Interviewer: How does a small helical protein grip a surface made mostly of aromatic and aliphatic side chains, with a charged group and a strand's backbone among them? That is the problem posed by this site on a UspA domain-containing protein from Caldisericota.

The target sequence: MFKVIILSYDFSKFSEMAIPYVKEFRNFGTEKVILVTALEYEGLSARLVSRSVELSEYKENTIKRLEPVKKEFEEVGLDVGVFVEYGIASEIIVKEAIEEKAGLIIMGALGSGLASNLLGSTVQNVLKISPVPVFIVPAK

The starting 65-residue minibinder: MTREELIRRYAAVLRRHGIDPDSQLAPAPAQIALRREGVSVEDALRVFEVREAVIERVRRERAAA

Here is the predicted structure of the unmutated complex.
């Protein structure tokens, strides 16, 4: 079905709920998953943004925080790429999907807003610009 | 869209694509296919809400065949 897929992962419960679905794709021909985490400047303190060493450390710490998820996918036989970068999340996710020739993007929906038609701004923006299908996993 | 209409369309998508309704993956192709057919994102996300009813519907249809 999809040999390479993107999982957008932001450490929220919503992205965590996507993990079982990614694992199940292994049973349907998926060979590789790319974990994509965008670090947005708007979510950082002004102090962190102004100091390049602390920006590099935050990126490194984020990669380390992804290690348990990476191992969880490797245990079911998936090859795993990790891509952590500063920028606008939707642009980073879609650009990585194109660059890796992924056939599918998987995203968790935002919070309790799912039942009220609220999707996260990142999900909405990805849906607008993605050249590949997007599977949205609801919080509930 | 009504819950019953969603169940019917979800089941139809699974049959058209040969997808096992009990598969953990069934919501993925169903959501994608429904959106391609013009179903709103909001309604397509409800595939998780009606999953059990769709499984029962498909099982009944198979038993009647």
């Amino acid at each position: 079905m999809f040999k390479v897929i993107i999982l957008s992962y932001d450490f929220s419960k919503f992205s965590e709920m996507a993990i079982p679905y990614v694992k199940e794709f292994r049973n349907f021909g998926t060979e590789k998953v790319i974990l994509v985490t965008a670090l947005e400047y708007e979510g950082l303190s002004a102090r962190l943004v102004s100091r390049s060493v602390e920006l590099s450390e935050y990126k490194e710490n984020t990669i380390k925080r992804l290690e348990p998820v990476k191992k969880e996918f490797e245990e079911v036989g998936l090859d795993v790429g990790v891509f952590v970068e500063y920028g606008i999340a939707s642009e980073i996710i879609v650009k990585e999907a194109i660059e890796e020739k992924a056939g599918l993007i998987i995203m968790g929906a935002l919070g309790s807003g799912l039942a009220s038609n609220l999707l996260g701004s990142t999900v909405q923006n990805v849906l607008k610009i993605s050249p590949v299908p997007v599977f949205i996993v609801p919080a509930k | 869209m009504t819950r019953e209409e969603l169940i019917r369309r979800y089941a139809a998508v699974l049959r058209r694509h040969g997808i096992d309704p009990d598969s953990q993956l069934a919501p993925a192709p169903a959501q994608i296919a429904l959106r391609r057919e013009g179903v709103s994102v909001e309604d397509a996300l409800r595939v998780f809400e009606v999953r059990e009813a769709v499984i029962e519907r498909v099982r009944r249809e198979r038993a009647a065949a």

Designer: It needs nonpolar side chains that fit, and partners for the polar groups it covers. All structures and binding outcomes here are computational estimates, and none has been measured.

Interviewer: Take P27F, in the binder's second helix, where Pro27 only grazes the target's Phe135.

Designer: This design is predicted to bind more weakly, so the starting design remains the current lead. No reliable bound arrangement emerges, which leaves the cause uncertain.

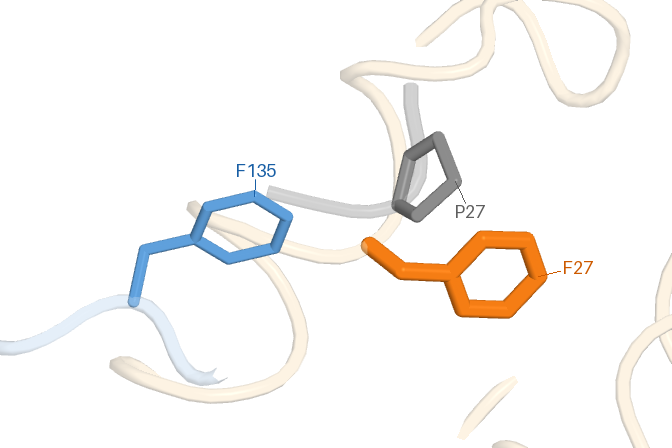
P27F beside the target's Phe135, with the old side chain gray, the new one orange and target residues blue. Dashes in these pictures mark polar contacts in a single prediction; the text goes by what most predictions agree on, which may be fewer bonds.

Interviewer: What about F48L? Phe48, in the binder's third helix, rests against the target's Tyr21, Phe135 and Pro138.

Designer: The mutation is predicted to weaken binding and is dropped. The binder cannot be placed with confidence. Leucine is hydrophobic too, but may lack the broad, flat face needed to span three rings.

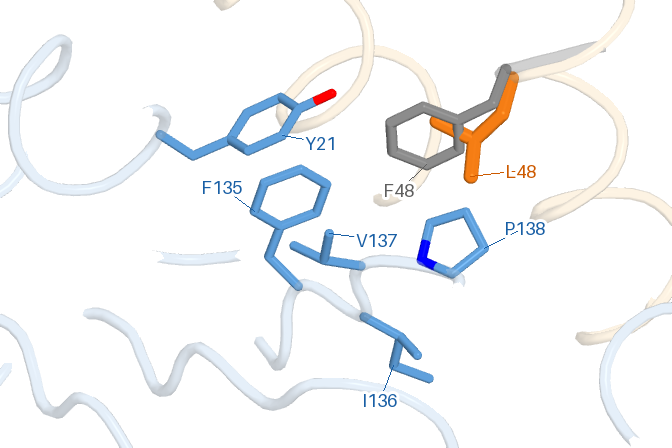
F48L laid onto the earlier pose, with target Tyr21, Phe135 and Pro138.

Interviewer: One design combines R15E, I19V and Q24K. The binder's Arg15, in the first helix, and Ile19, in a loop, make no lasting target contact. Its loop residue Gln24 touches the target's Glu24.

Designer: It is predicted to bind more tightly and becomes the current lead. Lys24 still meets Glu24, the binder's Leu25 gains the target's Tyr21, and Glu15 and Val19 stay off the interface. Charge attraction between lysine and glutamate could contribute, but no mutation can be credited alone.

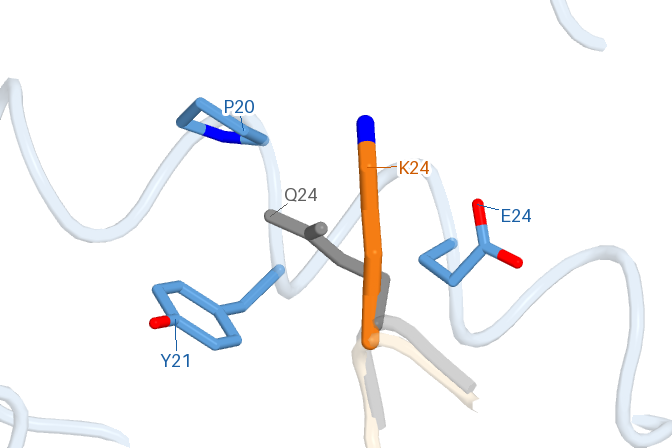
Q24K with target Pro20, Tyr21 and Glu24.

Interviewer: And K24M, replacing that lysine against the target's Glu24?

Designer: Methionine is predicted to strengthen binding, and this design takes over as the current lead. Met24 keeps Glu24 and also reaches the target's Pro20 and Tyr21. A flexible nonpolar chain lying across those rings seems more useful than a positive charge.

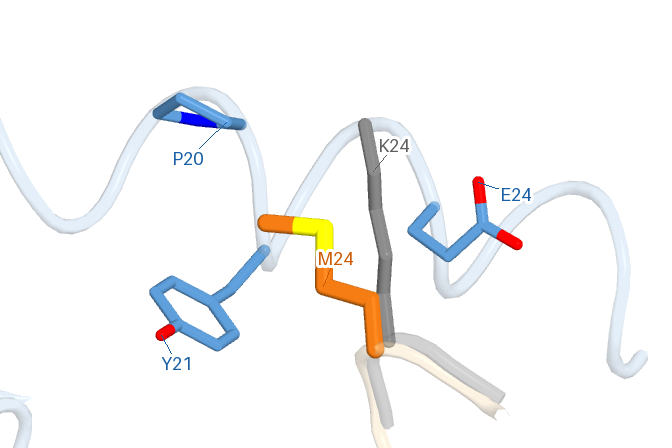
K24M with target Pro20, Tyr21 and Glu24.

Interviewer: How does P27E fare, at the binder proline that brushes the target's Phe135?

Designer: It is predicted to bind far more weakly and is discarded. The model finds no dependable placement. A carboxylate may be unwelcome beside an aromatic surface, although phenylalanine's result suggests that losing proline matters in itself.

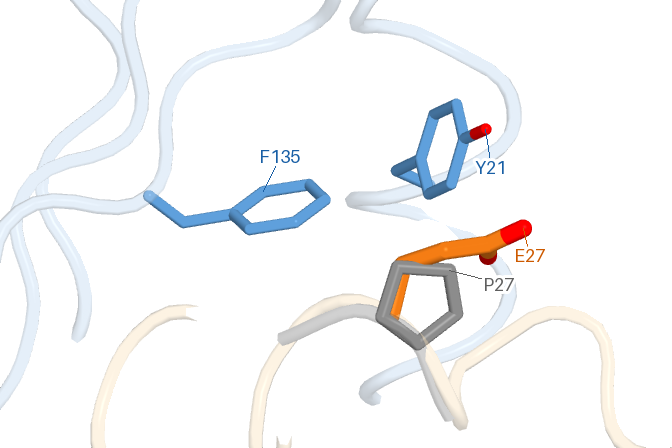
P27E with target Tyr21 and Phe135.

Interviewer: Consider A28Y. The binder's Ala28, in the second helix, sits against the target's Phe135.

Designer: Tyrosine is predicted to weaken binding greatly, so alanine stays. The complex is poorly defined, but a plausible reading is that a large ring cannot fit comfortably where a methyl group lets the helix lie close.

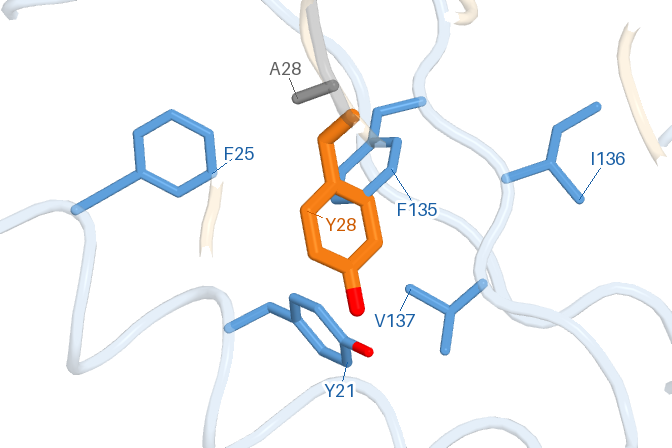
A28Y laid onto the earlier pose, with target Tyr21, Phe25 and Phe135.

Interviewer: What does P27S do to the binder's glancing contact with the target's Phe135?

Designer: The design is predicted to bind much more weakly and is set aside, again without a trustworthy bound structure. Aromatic, acidic and small polar replacements all fall short, so proline probably contributes through backbone shape, restraining the start of the helix.

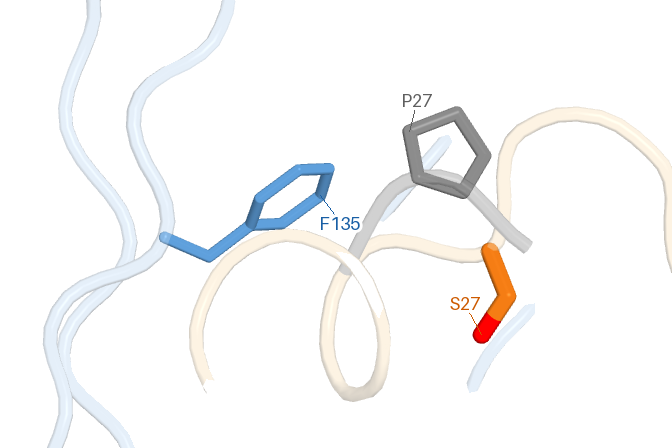
P27S laid onto the earlier pose, with target Phe135.

Interviewer: And P29I? Pro29, in the same binder helix, has no consistent contact with the target.

Designer: This one is predicted to bind far more tightly and becomes the current lead. Ile29 packs against the target's Phe28. The binder's Ile32 adds target Phe2, Leu104 and Phe135, while its Val41 loses Leu119. Isoleucine supplies nonpolar surface and restores the backbone NH that proline lacks, which may help the helix settle onto the site.

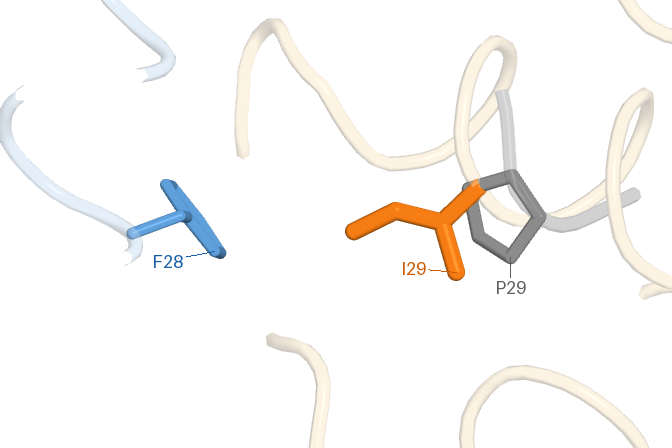
P29I with target Phe28.

Interviewer: What happens with A28L, where the binder's alanine meets the target's Phe135?

Designer: Leucine is predicted to weaken binding sharply and is not kept. It touches the target's Phe25 as well as Phe135, and the binder's Val41 regains Leu119. However, the binder's Ile32 loses Phe2, Leu104 and Phe135. The extra bulk apparently displaces packing one helical turn away.

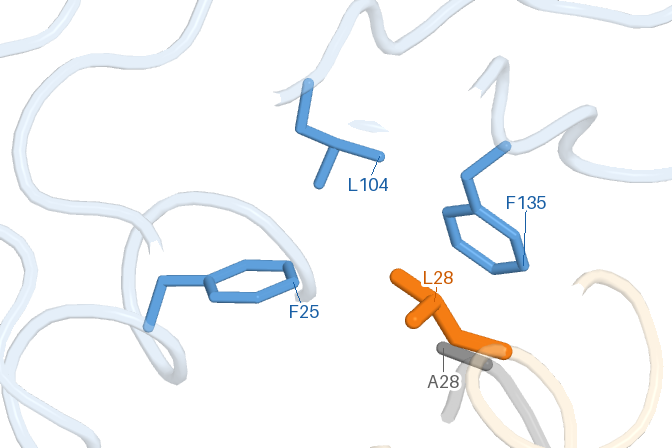
A28L with target Phe25, Leu104 and Phe135.

Interviewer: How about H17D? His17, in the binder's first helix, makes no persistent target contact.

Designer: Predicted binding is essentially unchanged, and the current lead stands. Asp17 does not engage the target either, which probably explains why the added charge matters so little.

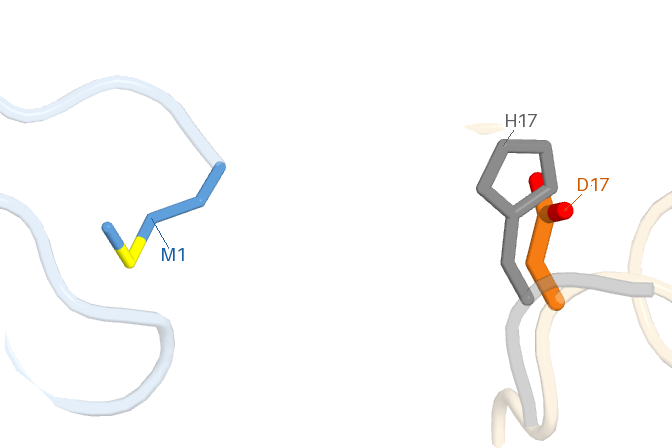
H17D with target Met1.

Interviewer: Take S23M, V41K and F48Y together. The binder's loop residue Ser23 skims the target's Phe28. In its third helix, Val41 touches Leu127, and Phe48 lies against Tyr21, Phe135 and Pro138.

Designer: The combination is predicted to bind far more weakly and is left behind. Its placement is uncertain. Putting a charge against leucine or a hydroxyl among the rings could be costly, but the three effects cannot be separated.

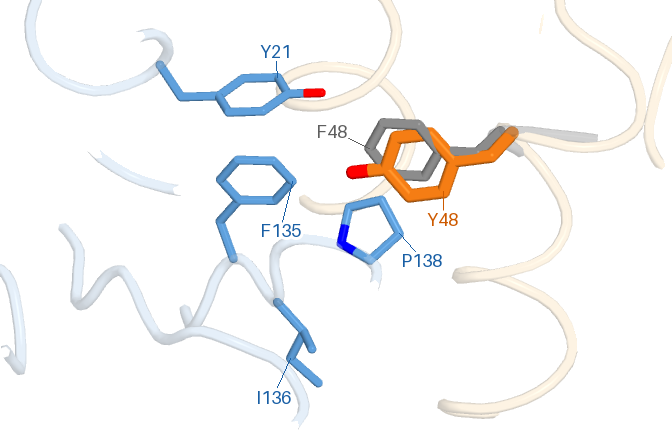
F48Y laid onto the earlier pose, with target Tyr21, Phe135 and Pro138.

Interviewer: What of M24F, I29T and L45N? The binder's Met24 covers target Pro20, Tyr21 and Glu24, and Ile29 meets Phe28. Leu45, in the third helix, contacts Ile136.

Designer: Together they are predicted to weaken binding substantially, so none is retained. No convincing complex forms in the model. Two nonpolar contact residues become more polar and a flexible chain becomes a rigid ring, and any of these might be responsible.

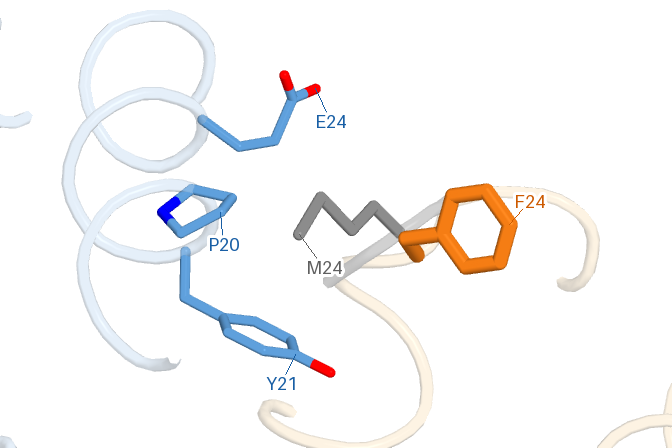
M24F laid onto the earlier pose, with target Pro20, Tyr21 and Glu24.

Interviewer: Another design has L25F, I32Q and R35K, all in the binder's second helix. Leu25 nestles among target Tyr21, Glu24, Phe25 and Phe28. Ile32 contacts Phe2, Leu104, Pro133 and Phe135. Arg35, which began hydrogen-bonded to Val134's backbone, now just brushes Leu127.

Designer: It is predicted to bind much more weakly, leaving the current lead in place. The bound geometry is unresolved. Crowding at binder position 25 or a buried amide at 32 would be plausible causes, though neither is isolated.

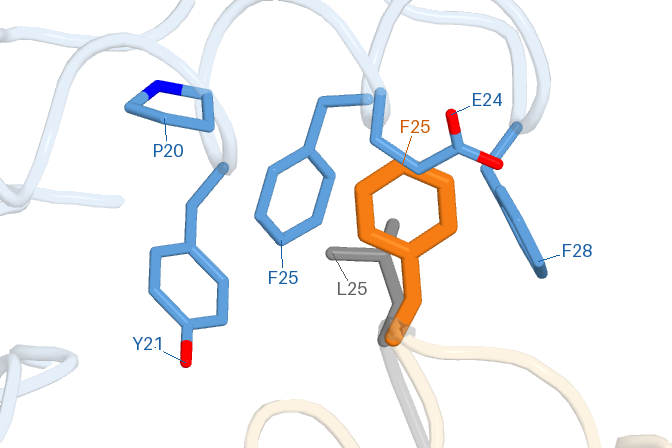
L25F laid onto the earlier pose, with target Tyr21, Glu24, Phe25 and Phe28.

Interviewer: What does A28F do in place of the binder's alanine against the target's Phe135?

Designer: It is predicted to weaken binding markedly and is dropped. The new ring reaches target Phe2, Phe25, Leu104 and Phe135, and the binder's Arg35 recovers its hydrogen bond to Val134's backbone. Yet the binder's Ile32 again loses Phe2, Leu104 and Phe135. The ring seems to compete for Ile32's space, so more contacts at one position need not make a better fit.

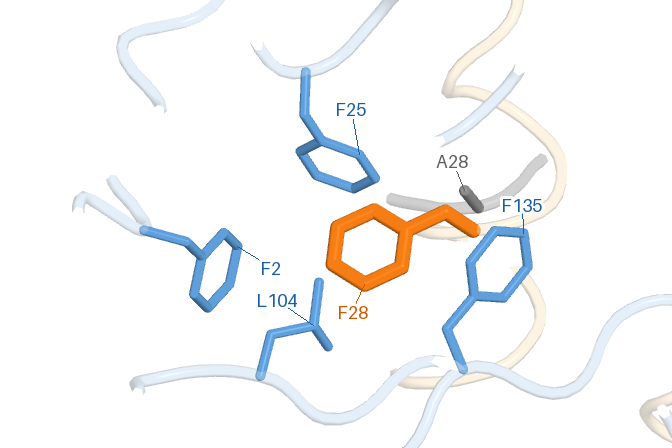
A28F with target Phe2, Phe25, Leu104 and Phe135.

Interviewer: And A28F combined with V41I and L45Q? The original binder residues touch target Phe135, Leu127 and Ile136, respectively.

Designer: This design is also predicted to bind far more weakly and is not adopted. Its structure on the target is unreliable. A28F alone could account for the loss, so we learn little about the other two mutations.

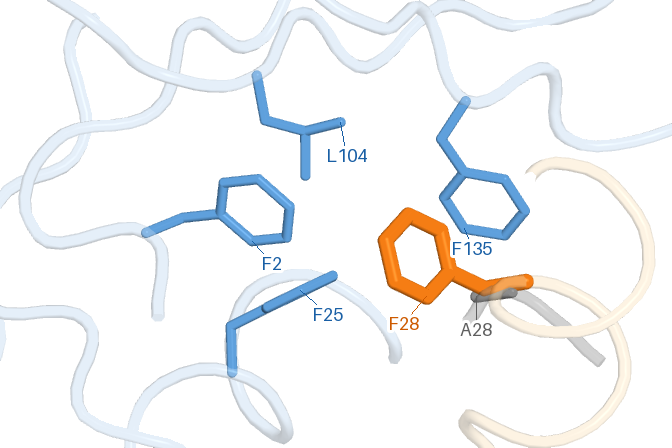
A28F from the combined design, with target Phe2, Phe25, Leu104 and Phe135.

Interviewer: How does Q31F turn out? Gln31, in the binder's second helix, leans on the target's Phe135 and hydrogen-bonds to the backbone of Ile136.

Designer: Phenylalanine is predicted to weaken binding greatly, so glutamine stays. Phe31 touches both target residues but cannot make the hydrogen bond. Covering a polar backbone group without offering it a partner is the likely cost.

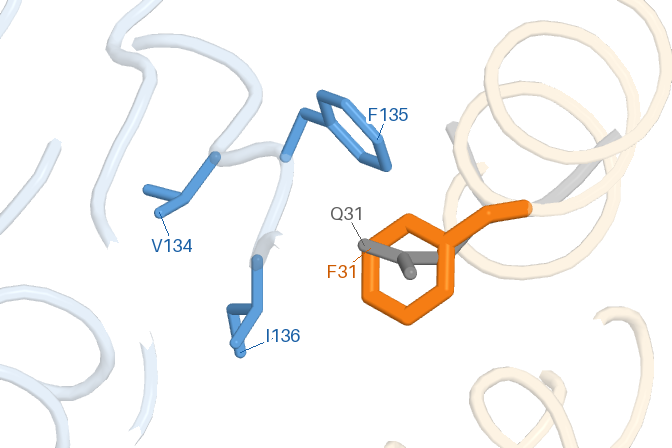
Q31F with target Val134, Phe135 and Ile136.

Interviewer: Which design is best overall?

Designer: The one carrying R15E, I19V, Q24M and P29I. It is predicted to bind far more tightly than the starting design, with a confidently modelled interface.

Its sequence: MTREELIRRYAAVLERHGVDPDSMLAPAIAQIALRREGVSVEDALRVFEVREAVIERVRRERAAA

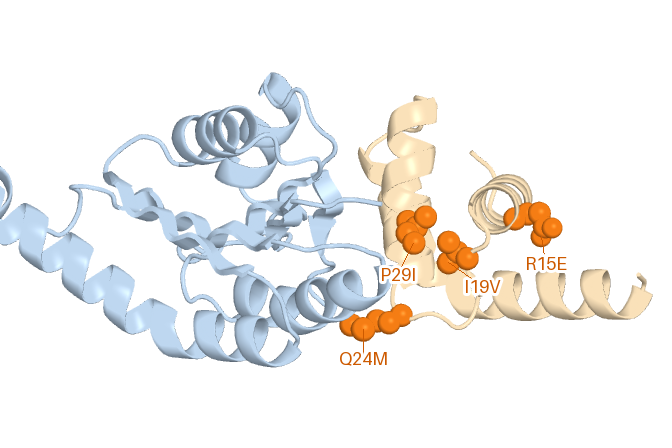
The final complex, with the target pale blue, the binder pale orange and side chains that differ from the start as orange spheres.

Interviewer: So what does this target want from a binder?

Designer: The predictions favor closely fitted nonpolar packing around the target's Phe135 and its aromatic helix face. On the binder, that means flexible Met24 across target Pro20 and Tyr21, Leu25 among the helix's rings, and Ile29 against Phe28. Ala28 stays small, apparently leaving Ile32 room to reach target Phe2, Leu104, Pro133 and Phe135. Gln31 supplies a polar partner for the target's backbone, and Pro27 likely sets the helix's shape.

In the binder's third helix, the predictions favor aromatic Phe48 over leucine against target Tyr21, Phe135 and Pro138. Val41 and Leu45 cover target Leu127 and Ile136, though, like Leu25 and Ile32, they are only varied in combinations. The predictions argue against enlarging Ala28, replacing Pro27 or giving up Gln31's hydrogen bond, and, more tentatively, against putting polar or charged groups into the nonpolar contacts.